# Design review: a minibinder against riboflavin kinase

The target is riboflavin kinase from the Patescibacteria group.

Target sequence: MYQFSGRVITGEGRGKKIGFPTANIDNQSLNLNYGVYLVELLIGAEKTYYQGLLHFGPKKTFNDIISTEIFIDKFSKEIYGQNLKIKVVKKIRNIKKFKNLEDLIRQMNRDKEYLK

Starting binder sequence: MTEEQEKLLEAFEKVLEEIKKEPSSPRYEIELFRELKQFFEEAAEEGEVTLKLKGVKVILKSEEAIEKFWERMKKIYARVFGLKNV

In silico complex, binder last:
Amino acid sequence: MYQFSGRVITGEGRGKKIGFPTANIDNQSLNLNYGVYLVELLIGAEKTYYQGLLHFGPKKTFNDIISTEIFIDKFSKEIYGQNLKIKVVKKIRNIKKFKNLEDLIRQMNRDKEYLK
Amino acid sequence: MTEEQEKLLEAFEKVLEEIKKEPSSPRYEIELFRELKQFFEEAAEEGEVTLKLKGVKVILKSEEAIEKFWERMKKIYARVFGLKNV
């Protein structure tokens, strides 16, 4: 089981978000293929595991910068600057770029089984 | 907003309502939002996008138009899934 850690270095730049904290992590040197992963994590010194989704890979905007981004389920507090300890549970899929909205929604419908 | 844009927003809401009628997980809802966000961020960087949904077609030809349209879609998303901070 692959594990890594890193510090939360950004939330949304505007200070607004929809329902879920986003966390960009200061560790992009993972021994992991690019993809979308189901993860479990500890926040700071907390002992309770949270579930989340990891996006690891290039963003095609702004020079293909590699990002490590985690969405945390059922967590509504500020996490900027906190250290996360992340266990990678399962790969959901490869990173995909969609050229139109219908294809995006079609793919999400196919993925529904894996994101339960 | 044009009539076609409003129709596409209506189609989007109906698609989300159909998705919500079936059991879904918080992880699915997060991933759907994340993919939508990424799609519109990339479109804004390119400065033009063609949107198709349920037979409705819309062409947005500026970063400003794309960002404004995404703001409308975010409000619909938050309303359908009951998210608070929009």

All structures and binding outcomes here are computational predictions, and none has been measured.

## 1. Position 37

The first mutant changes K to A at binder position 37, where the lysine forms a salt bridge with target E12. Predicted binding is essentially unchanged, and the parent sequence stays. A37 only grazes target R14, so the bridge appears dispensable.

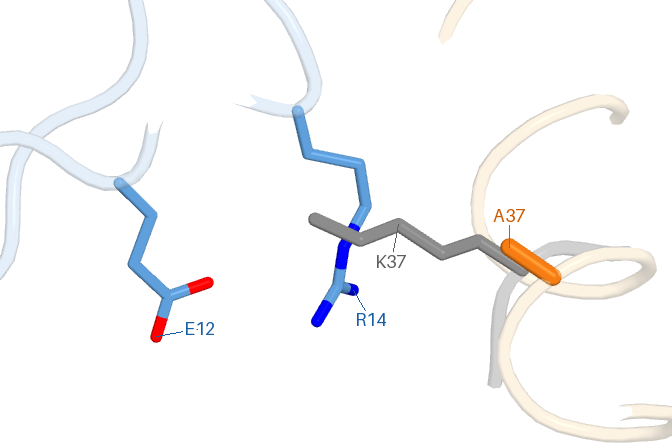
K to A at position 37 near target E12 and R14, with the old side chain gray, the new one orange and target residues blue. Only one of the repeated predictions is pictured each time, with dashes for its possible hydrogen bonds; some don't hold up in repeat predictions, and the text doesn't count them.

## 2. Positions 8, 34 and 35

The replacements are L to M at position 8, R to A at 34 and E to Q at 35. L8 has no steady contact, R34 engages target H55, E69 and F71, and E35 pairs with target R93 and touches L104 and M108.

The mutant is predicted to bind about as tightly and is not kept. Both salt bridges disappear, but binder K37 picks up target E69, which may compensate.

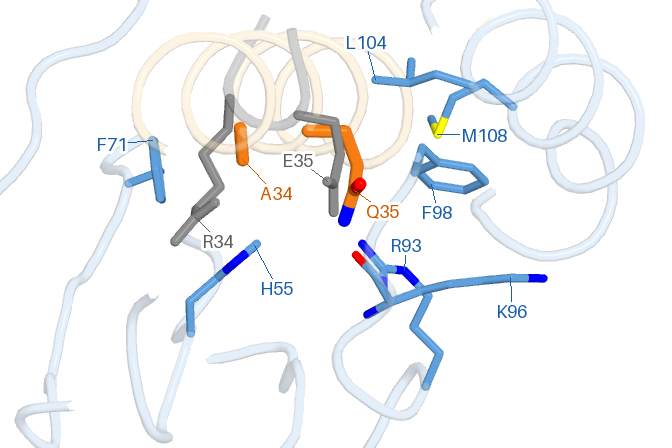
R to A at 34 and E to Q at 35, with target H55, F71, R93, L104 and M108.

## 3. Positions 28, 31 and 39

This mutant has Y to N at position 28, E to R at 31 and F to I at 39. Y28 lies against target M108, K112 and L115, E31 bonds to target H55 and R93, and F39 covers the target from F98 to L101, plus L104.

It is a far poorer predicted binder and is dropped. No reliable binding pose emerges. Losing two aromatic rings and placing a positive charge near target R93 could each contribute.

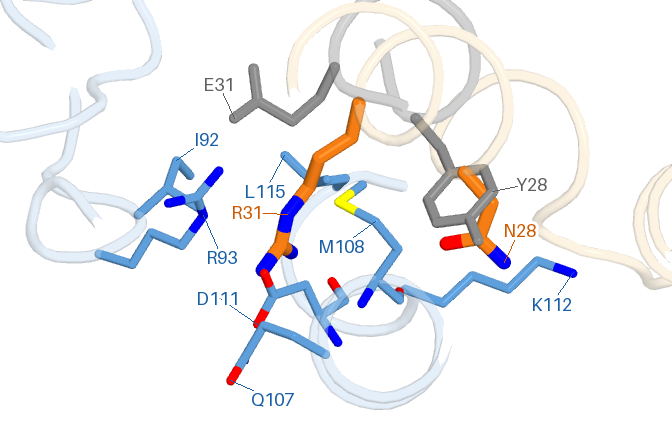
Y to N at 28 and E to R at 31, overlaid on the earlier pose near target R93, M108, K112 and L115.

## 4. Position 28

Here the only replacement is Y to W at position 28, facing target M108, K112 and L115. The mutant is predicted to bind more tightly and becomes the parent sequence. W28 keeps the same partners, and its larger ring probably covers this greasy surface more fully.

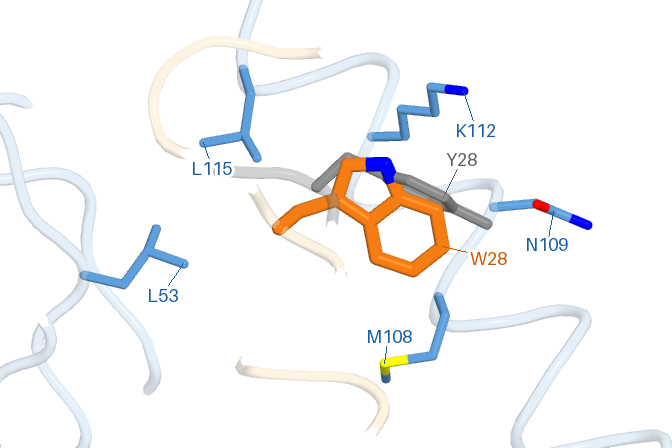
Y to W at 28 beside target M108, K112 and L115.

## 5. Positions 26, 28 and 52

The replacements are P to M at position 26, W to Q at 28 and K to E at 52. P26 touches target L38, Q51, L53 and D73, W28 occupies the patch around target M108, and K52 brushes target L101 and E102.

Binding is predicted to weaken, so the parent sequence stands. M26 retains only target D73, and Q28 only target K112. Lost hydrophobic packing is a likely cause, despite a backbone hydrogen bond from E52 to target E102.

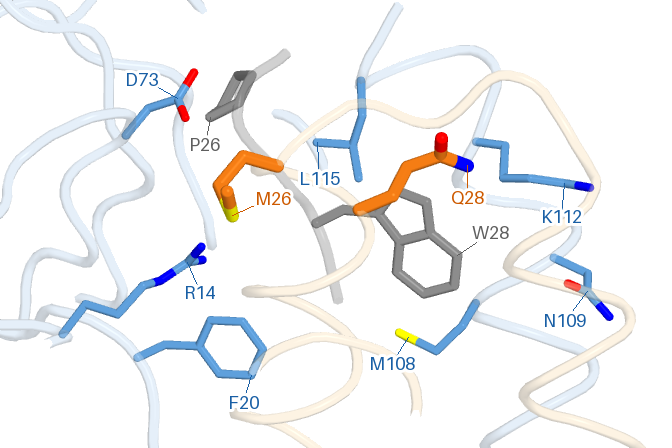
P to M at 26 and W to Q at 28, with target D73, M108, K112 and L115.

## 6. Positions 27, 30 and 31

This mutant carries R to A at position 27, I to L at 30 and E to Y at 31. R27 pairs with target D73, I30 touches target F20 and F71, and E31 contacts target V36, H55 and R93.

It is a better predicted binder, and all three replacements carry forward. A27 nestles against the target from F71 to D73, making a backbone hydrogen bond, and L30 keeps the same neighbors. Y31 reaches target V36, L53, H55, F71 and M108. Broader packing seems to outweigh the lost salt bridges, though no replacement is tested alone.

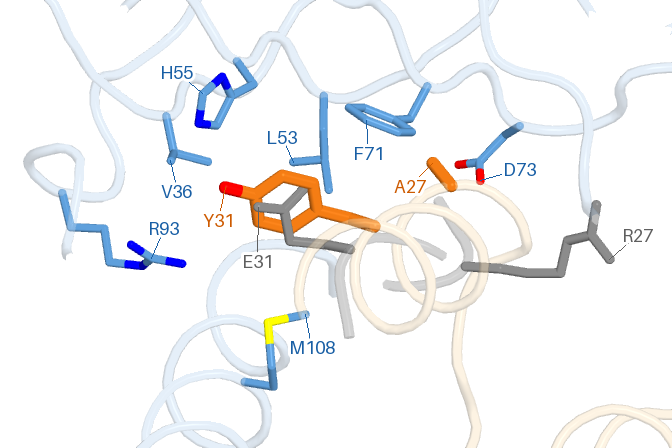
R to A at 27 and E to Y at 31, with target L53, H55, F71, D73 and M108.

## 7. Positions 22, 34 and 86

The replacements are E to S at position 22, R to K at 34 and V to L at 86. E22 skims target K112, R34 touches target H55 and F71 while pairing with E69, and V86 has no steady partner.

The mutant is predicted to bind more weakly and is set aside. S22 hydrogen-bonds to target K112, and K34 bridges target E12 and E69 but leaves H55. These contacts do not clearly explain the decline.

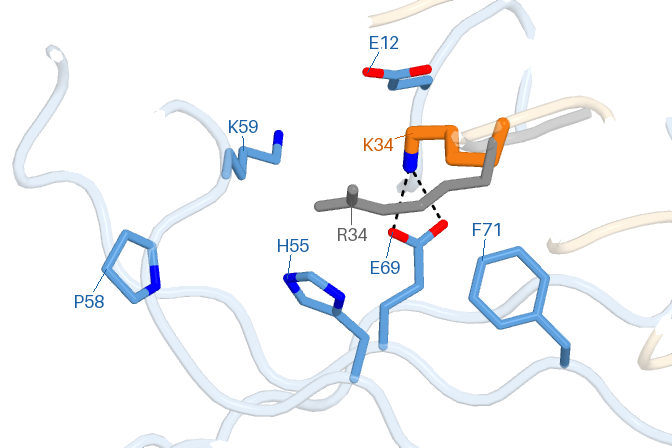
R to K at 34 near target E12, H55, E69 and F71.

## 8. Positions 24, 33 and 52

Next come S to E at position 24, F to I at 33 and K to I at 52. S24 lightly touches target K112, F33 rests on target F20, and K52 brushes target L101 and E102.

Predicted binding is much weaker, and the parent sequence remains. E24 finds no partner, I33 still meets target F20, and I52 contacts target N100 and E102. Losing the ring at 33 may matter, but the cause is not isolated.

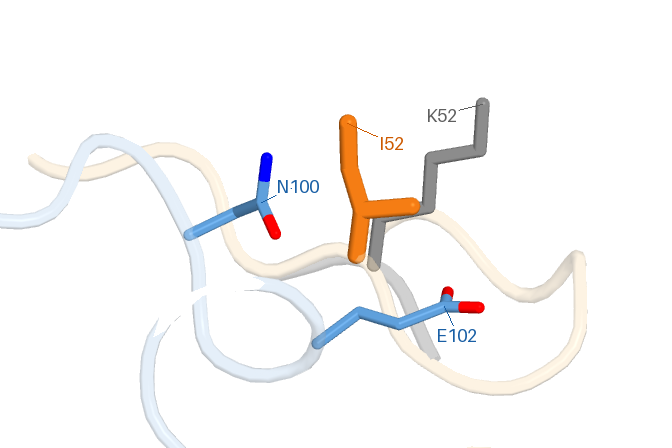
K to I at 52 beside target N100 and E102.

## 9. Position 23

The replacement is P to Q at position 23, a loop residue in slight contact with target K112. This poorer predicted binder is not kept. The Q23 backbone bonds to target K112, but binder I19 loses its own bond there. Proline's rigidity may help hold the loop in place.

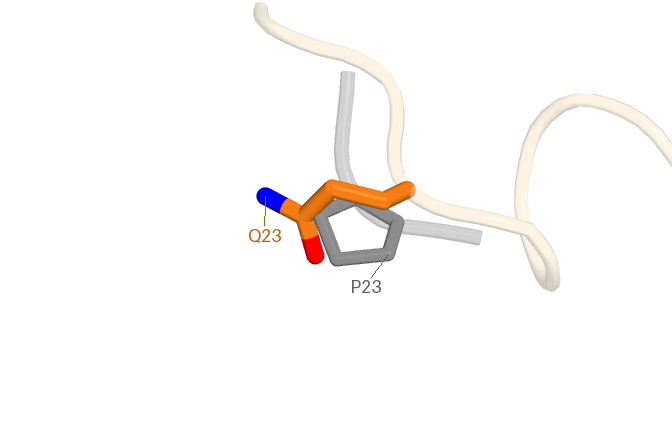
P to Q at 23, with the old binder overlaid on the new pose and no target residue near enough to draw.

## 10. Positions 34, 38 and 86

This mutant combines R to K at position 34, Q to E at 38 and V to L at 86. R34 contacts target H55, E69 and F71, Q38 hydrogen-bonds to the backbone of target K59, and V86 has no steady contact.

It is predicted to bind more tightly and becomes the parent sequence. The pose shifts, and K34 lies against target F20 and T22 while pairing with E69. E38 only grazes target K59, but may offset that residue's repulsion of K34. Mutant 7 shares K34 and L86, so the difference lies in having E38, retaining E22, or both.

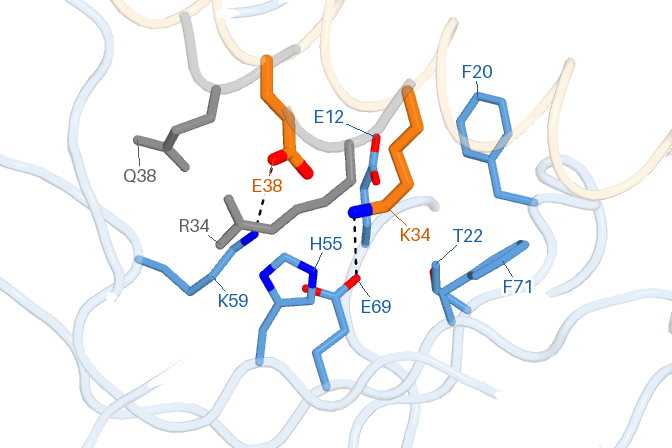
R to K at 34 and Q to E at 38, with target F20, T22, K59 and E69.

## 11. Positions 12, 23 and 30

The replacements are F to W at position 12, P to L at 23 and L to E at 30. F12 touches target I105, the P23 backbone bonds to target K112, and L30 rests on target P21.

The result is a much poorer predicted binder, which is discarded. W12 meets target L101 instead, and L23 loses the hydrogen bond. E30 puts a charge against nonpolar target P21, plausibly a costly mismatch.

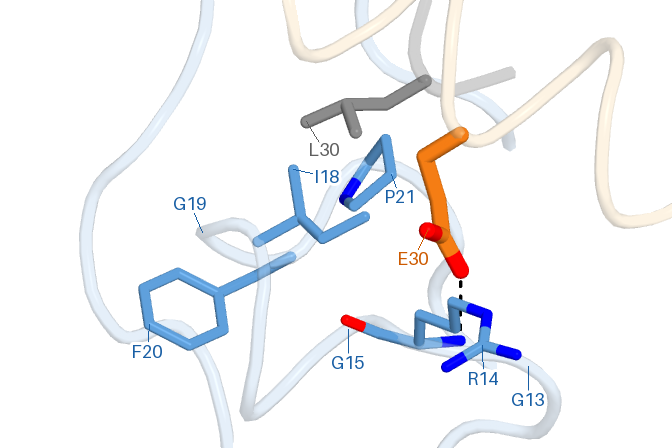
L to E at 30 beside target I18, F20 and P21.

## 12. Position 35

Here the replacement is E to A at position 35, which lies against target M108. The mutant is predicted to bind more weakly and is dropped. A35 touches target L104 and M108, but binder W28 loses target L53 and D111. A longer side chain may help seat the helix.

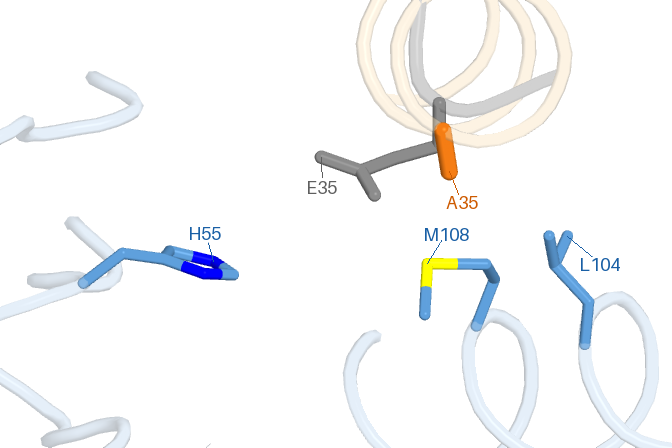
E to A at 35 near target L104 and M108.

## 13. Positions 36, 38 and 52

This mutant has L to V at position 36, E to Y at 38 and K to L at 52. L36 skims target L101, L104 and I105, E38 grazes target K59, and K52 shares a backbone hydrogen bond with target E102.

Predicted binding weakens, leaving the parent sequence in place. V36 meets target L101, Y38 reaches target E12 and E69, and L52 adds target N100. Removing the acid near target K59, or binder F12 losing target I105, may outweigh these gains.

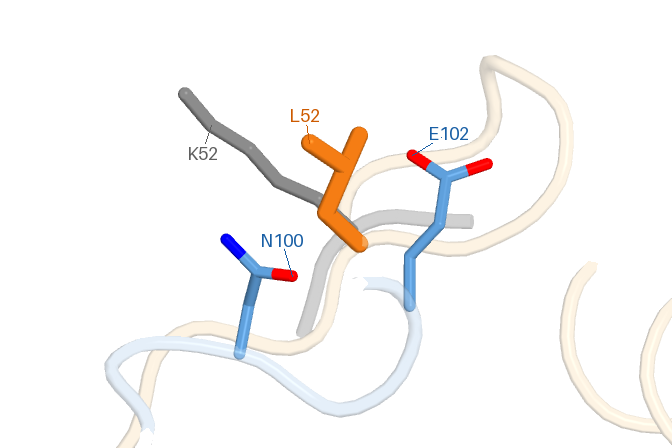
K to L at 52 beside target N100 and E102.

## 14. Position 34

The replacement is K to E at position 34, where lysine touches target F20 and T22 and pairs with E69, close to K59. The mutant is a poorer predicted binder and is not kept. E34 touches target F71 and sits near target E69, so repulsion probably replaces attraction.

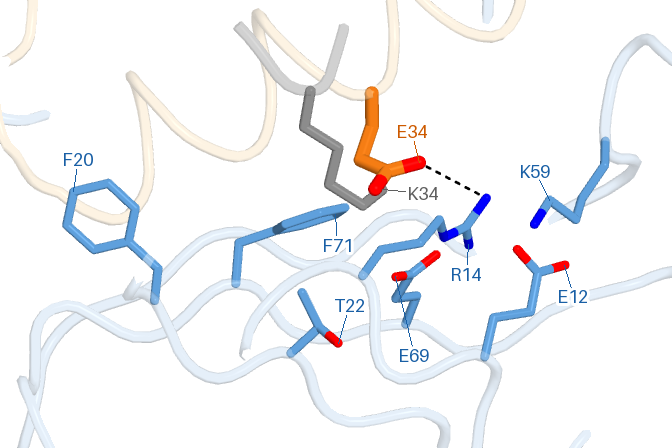
K to E at 34 among target F20, T22, K59, E69 and F71.

## 15. Positions 19, 52 and 53

The replacements are I to Q at position 19, K to V at 52 and L to K at 53. I19 touches target N109, while K52 and L53 meet target E102.

Weaker binding is predicted, and the parent sequence stays. Q19 hydrogen-bonds to target N109 and K53 pairs with target E102, but V52 loses the backbone bond. Binder A27 also leaves target P21 and D73, suggesting that the new polar contacts come at the expense of fit.

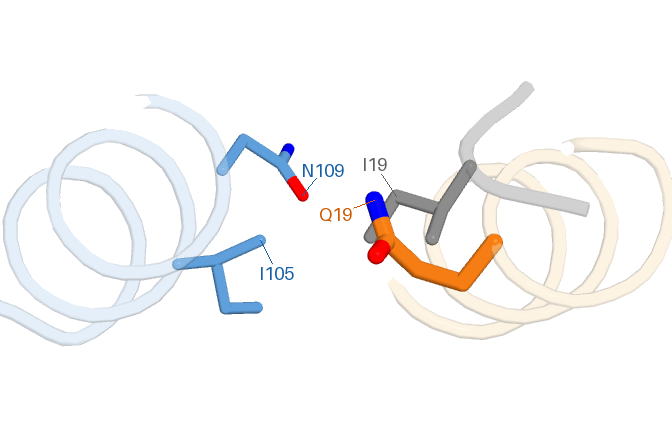
I to Q at 19 near target I105 and N109.

## 16. Positions 27, 34 and 36

This mutant carries A to S at position 27, K to R at 34 and L to Q at 36. A27 touches target P21, F71 and D73, K34 contacts target F20, T22 and E69, and L36 skims target L101, L104 and I105.

It is predicted to bind more weakly and is set aside. S27 hydrogen-bonds to target D73 and K74 but leaves P21, R34 leaves target F20, and Q36 meets target L101. Reduced nonpolar contact may be responsible.

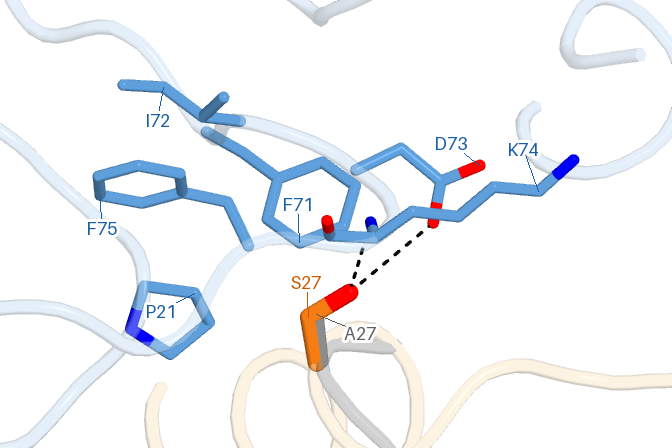
A to S at 27 beside target P21, F71, D73 and K74.

## 17. Positions 8, 27 and 35

The replacements are L to F at position 8, A to L at 27 and E to K at 35. L8 brushes target L101, A27 touches target P21, F71 and D73, and E35 lies against target M108.

Predicted binding holds about level, and the parent sequence is retained. F8 packs against target L101, L27 reaches target F71 and K74 through S76, and K35 keeps target M108. Taken with mutants 2 and 12, this suggests that length matters more than charge at position 35.

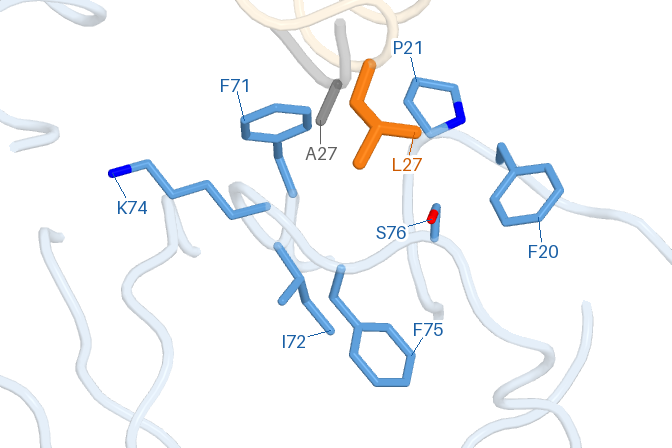
A to L at 27 with target F71, K74, F75 and S76.

## What this target wants from a binder

The best design is mutant 10, which includes the replacements from mutants 4 and 6 and is predicted to bind far more tightly than the starting sequence.

Final binder sequence: MTEEQEKLLEAFEKVLEEIKKEPSSPAWELYLFKELKEFFEEAAEEGEVTLKLKGVKVILKSEEAIEKFWERMKKIYARVFGLKNL

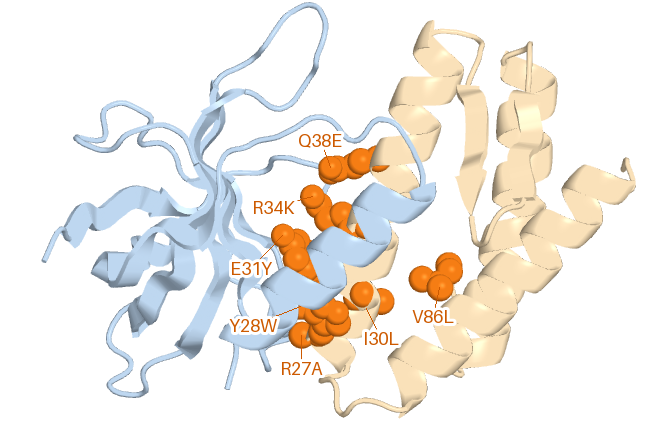
The final complex, with the target pale blue, the binder pale orange and side chains that differ from the start as orange spheres.

The predictions favor an interface carried by the binder's second helix, with large aromatics at its center. W28 covers target L53, F71, M108, K112 and L115, and is the only improvement shown in isolation. Y31 packs against target F71 and M108 and hydrogen-bonds to H55. Around them, A27 and L30 meet target P21, F33 meets target F20, and F39 meets target L101 and L104. From the first helix, F12 and V15 cover target I105.

The models also favor proline at binder position 23, a long side chain at 35, and lysine at 34 facing target E69, accompanied by E38. They disfavor an acid at 34, alanine at 35 and glutamine at 23. Smaller polar residues at 28 and a charge at 30 also look best avoided, although that evidence comes from combined replacements. Extra hydrogen bonds or salt bridges appear to be a poor trade when they cost hydrophobic packing.